Client: My target is a DJ-1/PfpI family protein from Pseudomonadota, possibly a single domain of it, with this sequence: MSPPRPHQVVAIAYDRLCTFEFGCVTELFALERPELGVDWYRFAVCAIEPGPLRAAGGITVSAPHKLAMLDRADTIIIPGWRDPDELPPAALLKKLRAAYARGARLCSIC

The starting binder is a nanobody: DVQLQESGGGLVQAGGSLRLSCAASGSISSFDLMGWWRQAPGKEREFVARIDSFGDTFLADSVKGRFTISIDSAENTLALQMNRLKPEDTAVYYCFARGLLEYWGQGTQVTVSS

How does it sit on the target?

Consultant: Every structure and binding effect we discuss is a computed prediction, with nothing measured. The nanobody covers a patch made largely of loops. Binder L33, W37 and F96 gather around target P50, while binder F47 and F58 cover target P52. In CDR2, binder R50, D52 and D56 form salt bridges with target D15, R16 and R54, respectively. In CDR3, binder R98 pairs with target E49, and binder L100 rests against a target helix at A90 and K94. Numbering runs sequentially along each chain and follows no antibody scheme.

Client: What happens with R98→S and L100→V in the binder's CDR3?

Consultant: This mutant scores below the starting design, which remains the baseline, the best design so far. Besides its salt bridge, R98 hydrogen-bonds to the backbone of target I48 and touches target P89. Serine is probably too short for those contacts, and valine has less reach toward the helix than leucine. The mutant cannot be placed reliably, however, and neither substitution can be blamed alone.

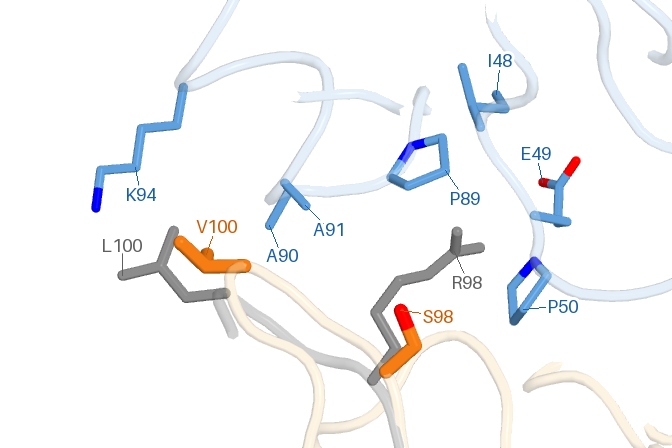
R98→S and L100→V are overlaid on the baseline pose near target I48, E49, P89, A90 and K94, with old side chains gray, new ones orange and target residues blue. In every panel, a dashed line is a polar contact in that particular model; a bond that most other predictions lack is treated as absent in the text.

Client: How about F58→Y in CDR2?

Consultant: Predicted binding is weaker. Binder F58 lies against target P52 and R54. Tyrosine keeps the ring and adds a hydroxyl, which may lack room or a polar partner here. That is only an inference, since the mutant's position on the target is uncertain.

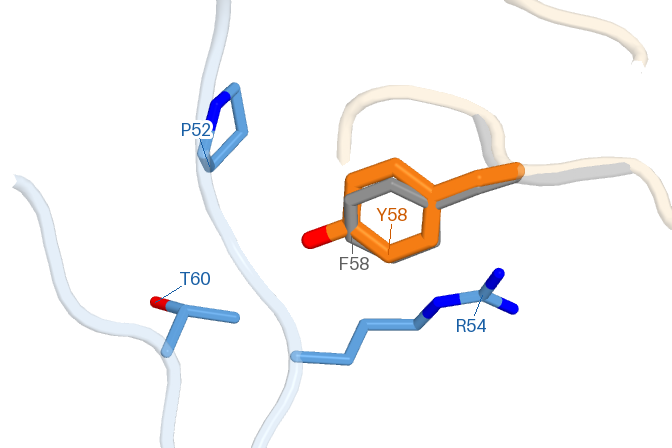
F58→Y is overlaid on the baseline pose beside target P52, R54 and T60.

Client: And D32→N in CDR1 together with G99→L in CDR3?

Consultant: The pair scores below the baseline. Binder D32 rests on target P89, and binder G99 just grazes target A90 and A91. Asparagine removes a charge, while leucine adds bulk and restricts a flexible backbone. Either could matter, and there is no dependable pose to show the new contacts.

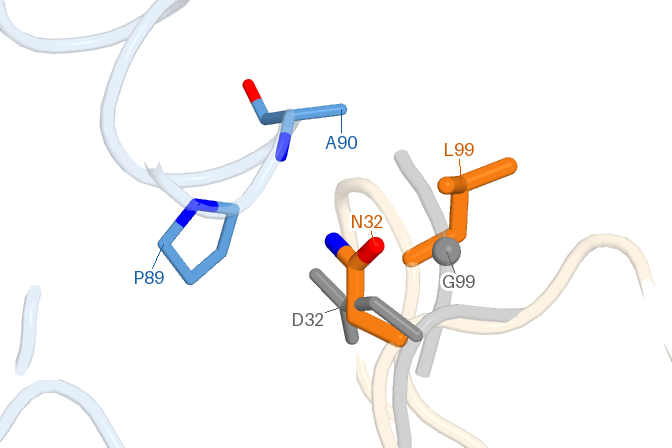
D32→N and G99→L are overlaid on the baseline pose near target P89 and A90.

Client: What does R50→E do in CDR2?

Consultant: It weakens predicted binding. Binder R50 pairs with target D15 and hydrogen-bonds to the backbone of target P52, although it sits near the target's positive R54. Glutamate might suit R54, but it would face D15 with a like charge and could not donate that hydrogen bond. Those losses plausibly dominate, though no trustworthy pose emerges.

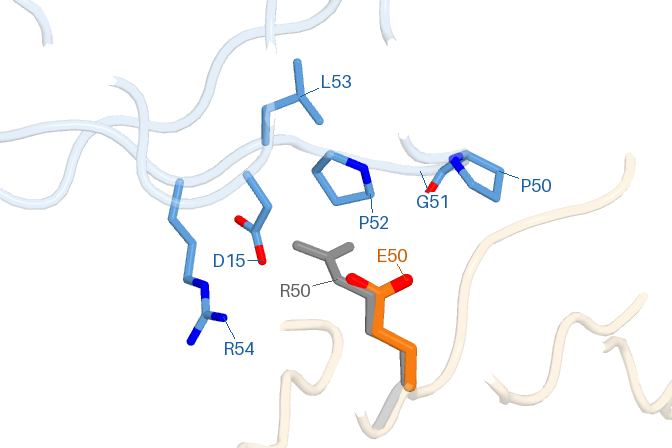
R50→E is overlaid on the baseline pose among target D15, P52 and R54.

Client: What about F58→A with L100→R?

Consultant: This mutant scores below the baseline, and its placement is unresolved. Alanine removes the ring that covers target P52 and R54. Arginine puts a positive charge where leucine meets target A90 and the positive K94. Lost packing and repulsion are both reasonable suspects, but their effects cannot be separated.

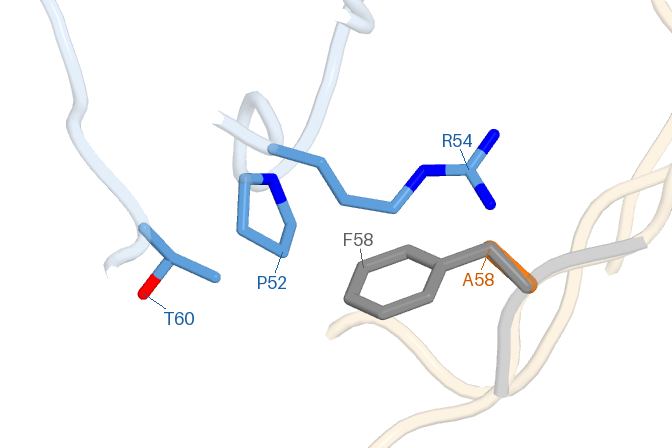
F58→A is overlaid on the baseline pose next to target P52, R54 and T60.

Client: How do D52→S in CDR2 and G99→S in CDR3 fare?

Consultant: The modelled interface improves, and both substitutions enter the baseline. Binder D52 gives up its salt bridge with target R16, and the serine finds no lasting partner. Binder S99 only brushes target A91, much as glycine brushes A90 and A91. Elsewhere, the backbone of binder T57 gains a hydrogen bond to target R54. CDR2 may settle more comfortably, but the direct contacts do not explain the gain, and neither serine earns the credit alone.

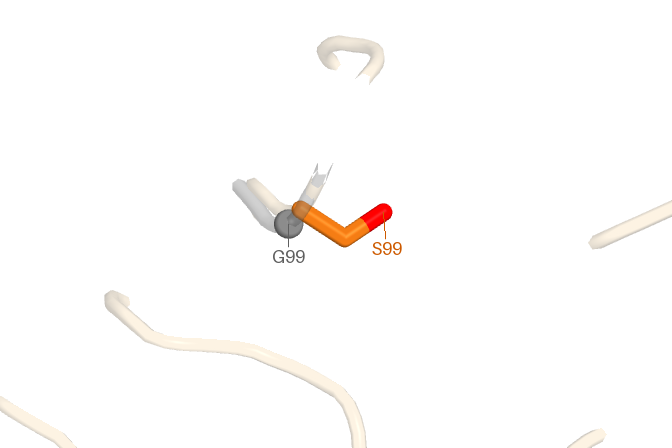
G99→S is shown with no target residue close enough to be drawn.

Client: On that baseline, what comes of R50→S?

Consultant: Predicted binding is weaker, so arginine stays. In the baseline, binder R50 pairs with target D15 and hydrogen-bonds to the backbones of target P50 and P52. The mutant adopts a different pose, with its serine bonding to the backbone of target A101. Together with the glutamate result, this suggests that arginine's long, positive side chain helps set the nanobody's orientation.

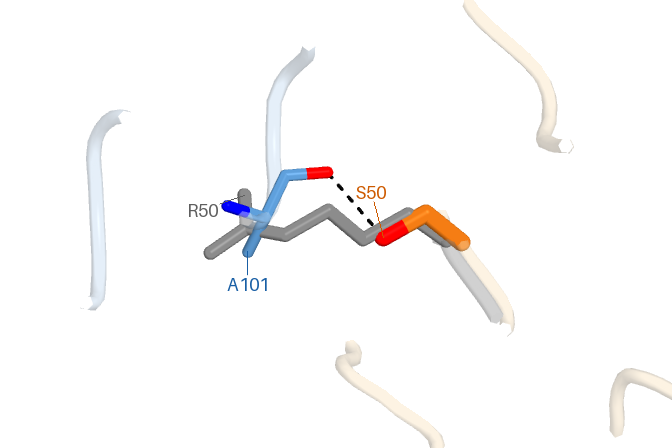
R50→S is shown near target A101, with the old binder overlaid on the new pose.

Client: What about R98→I in CDR3?

Consultant: Predicted binding is much stronger, and this mutant becomes the baseline. Arginine's contacts with target I48, E49 and P89 give way to isoleucine lying against target P50. Binder W37 also gains contact with target G51, while binder L33 loses touch with target P50. A compact hydrophobic side chain probably suits the proline ring, whereas arginine's salt bridge may barely repay the cost of shedding water. The earlier serine mutant offers no comparable nonpolar surface here, and it carries a second substitution.

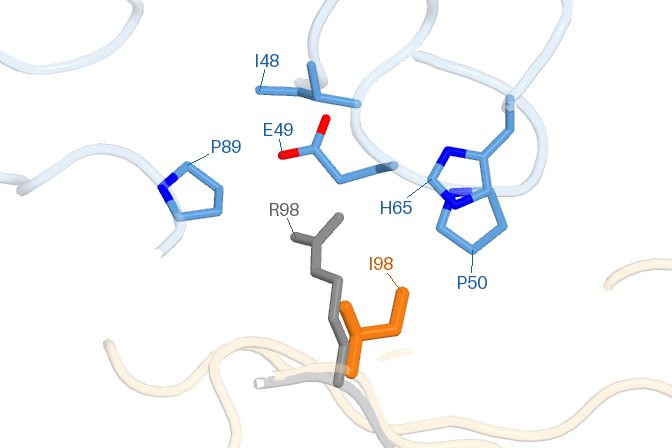
R98→I is shown with target I48, E49, P50, H65 and P89.

Client: And D56→T in CDR2?

Consultant: The modelled interface deteriorates sharply. In this baseline, binder D56 forms salt bridges with target R16 and R54, despite lying near the target's negative D15. Neutral threonine makes only glancing contact with those arginines. Pairing with them appears to be worth far more than any relief from repulsion.

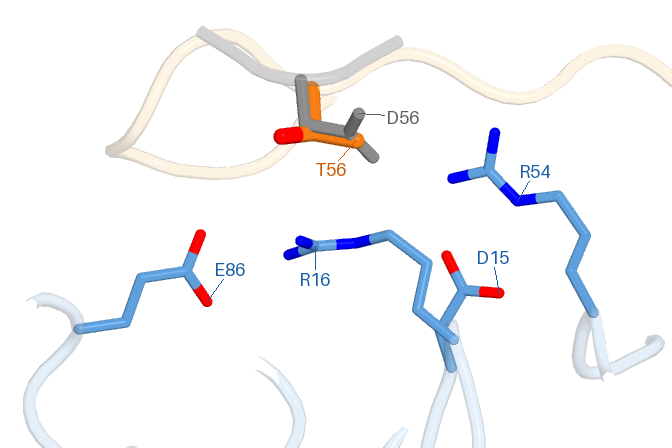
D56→T is shown among target D15, R16, R54 and E86.

Client: What happens with two aromatic residues in CDR3, I98→Y and L100→W?

Consultant: The mutant scores below the baseline. Where isoleucine touches target P50, tyrosine also reaches target I48, H65, P89 and A91 and hydrogen-bonds to the I48 backbone. Tryptophan keeps leucine's contacts with target A90 and K94. Binder L33 regains target P50, and binder S99 forms a backbone-to-backbone hydrogen bond with target A91. These added contacts do not explain the decline, although one or both large rings might introduce strain.

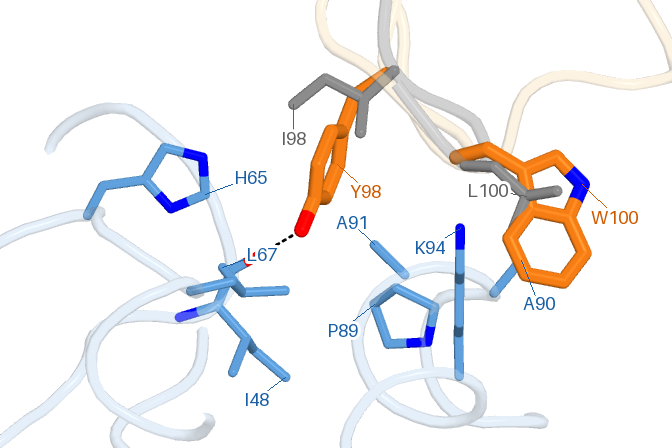
I98→Y and L100→W are shown with target I48, H65, P89, A90, A91 and K94.

Client: How about D32→Y in CDR1 with F54→E in CDR2?

Consultant: Predicted binding is far weaker. Binder D32 touches target P89 and hydrogen-bonds to the backbone of target A90. Tyrosine keeps the proline contact but trades that bond for others with target E49 and the target's I48 backbone. Binder F54 leans on target E86, whereas glutamate holds no stable contact, perhaps because that acidic loop repels it. Binder D56 also loses its salt bridge with target R16, and added packing at target P50 and G51 does not rescue the mutant. Either substitution could be responsible.

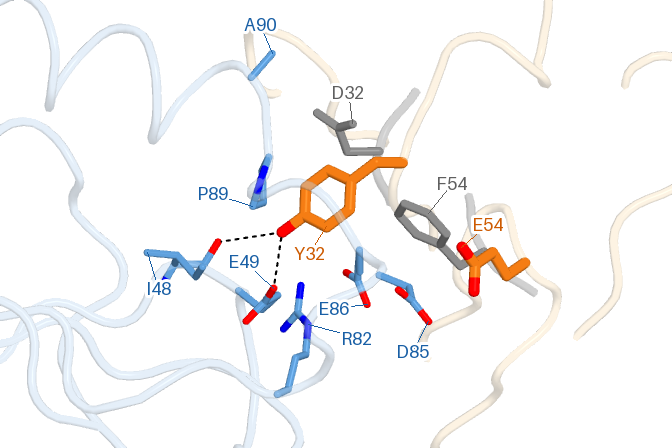
D32→Y and F54→E are shown near target I48, E49, D85, E86, P89 and A90.

Client: What does E102→H do in CDR3?

Consultant: It scores far below the baseline. Binder E102 lies against target H65 and hydrogen-bonds to it. Histidine does both too, and binder L33 gains contact with target P50, so the contacts leave this result unexplained. Glutamate's negative charge may be what matters.

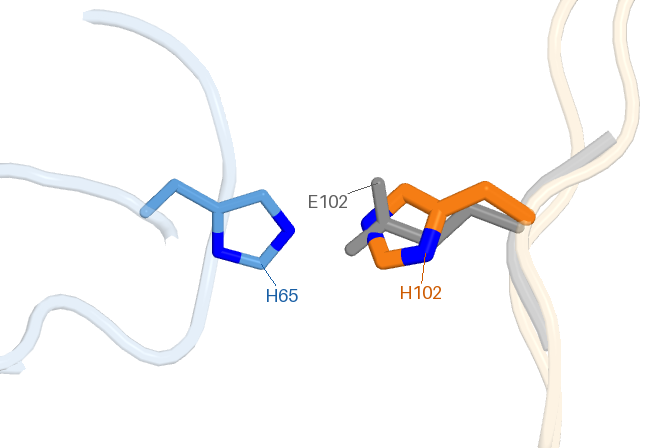
E102→H is shown beside target H65.

Client: And L100→E in the same loop?

Consultant: The modelled interface deteriorates. Glutamate retains leucine's contacts with target A90 and K94 and adds a salt bridge to that lysine, while binder S99 gains a backbone hydrogen bond with target A91. One possible reading is that a charge pair with a flexible lysine is worth less than leucine's nonpolar cover on the helix.

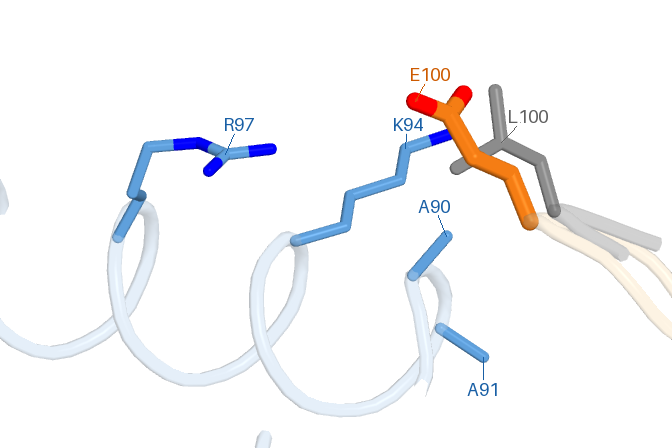
L100→E is shown with target A90, A91, K94 and R97.

Client: What about F54→Y in CDR2?

Consultant: This mutant scores above the baseline and replaces it. The ring still rests against target E86, and tyrosine adds a hydrogen bond to the backbone of target L87. The gain probably comes from giving the hydroxyl a partner while preserving the packing. The same substitution weakens predicted binding at binder position 58, so its value depends on the surroundings.

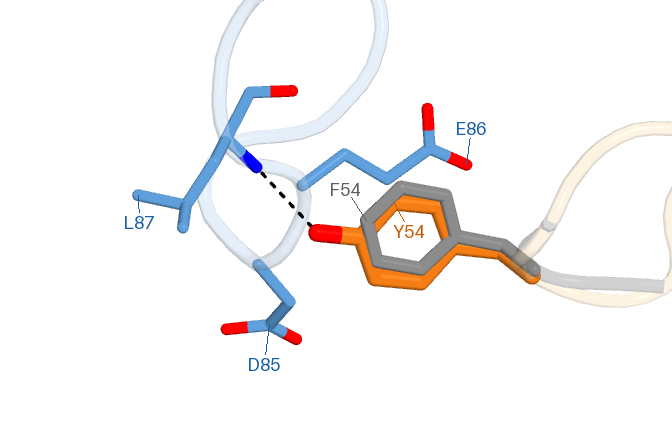
F54→Y is shown beside target D85, E86 and L87.

Client: How does L33→F in CDR1 fare alongside Y54→K?

Consultant: Predicted binding is much weaker. Binder L33 touches target E49, and phenylalanine extends that contact to target P50 and P89. Lysine, however, only skims target E86 and L87, giving up tyrosine's packing and hydrogen bond. Some contacts appear elsewhere, but binder W37 loses target P50, binder T57 loses its bond to target R54, and binder L100 loses target A90. This suggests a wider disturbance that cannot be pinned on either substitution.

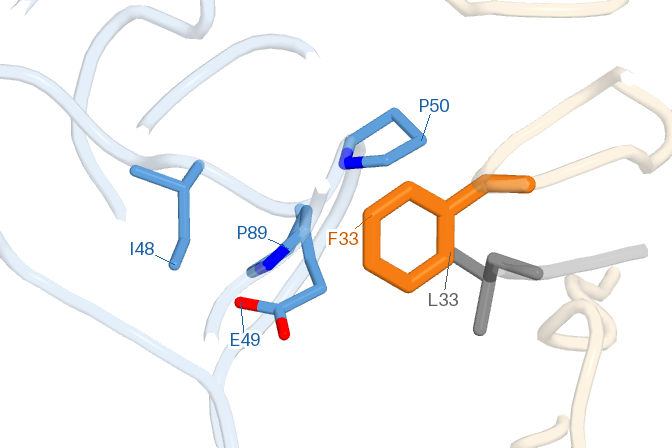
L33→F is shown with target I48, E49, P50 and P89.

Client: And Y54→V by itself?

Consultant: The modelled interface deteriorates badly. Valine keeps neither the contact with target E86 nor the bond to the target's L87 backbone, and binder T57 again loses its bond to target R54. Hydrophobic character alone seems insufficient at binder position 54, where an aromatic ring's reach and flat face probably matter.

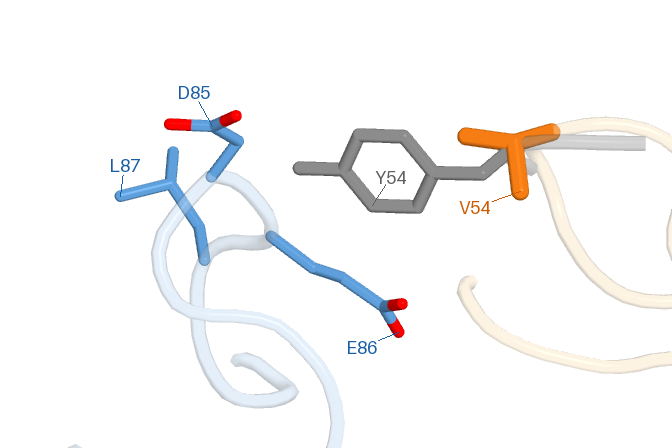
Y54→V is shown near target D85, E86 and L87.

Client: Which design comes out best overall?

Consultant: The one carrying D52→S, F54→Y, R98→I and G99→S. It scores far above the starting design, and its interface is predicted with confidence. Its sequence is: DVQLQESGGGLVQAGGSLRLSCAASGSISSFDLMGWWRQAPGKEREFVARISSYGDTFLADSVKGRFTISIDSAENTLALQMNRLKPEDTAVYYCFAISLLEYWGQGTQVTVSS

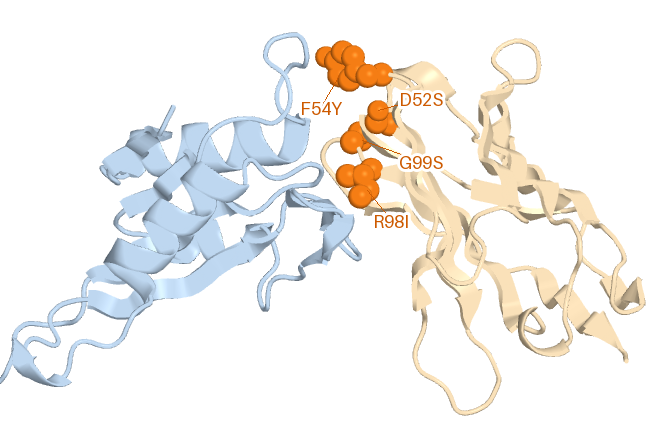
The whole final complex shows the target in pale blue and the binder in pale orange, with side chains that differ from the start as orange spheres.

Client: So what does this target want from a binder?

Consultant: The predictions favor a hydrophobic cover over target P50, G51 and P52, supplied by binder W37, F47, F58, F96 and I98. Beside it, they favor specific charges: binder R50 against target D15, binder D56 between target R16 and R54, and binder E102 at target H65. At binder position 54 they prefer an aromatic ring against target E86, with tyrosine best among those tried, and at position 100 they prefer leucine against the target helix. The serines at binder positions 52 and 99 are supported only as a pair.

The predictions argue against removing those charges, adding a hydroxyl to binder F58, or replacing the ring at position 54 with a small or, less certainly, a charged side chain. They also caution against chasing contacts for their own sake, since both the bulkier CDR3 and the extra salt bridge to target K94 come with weaker predicted binding.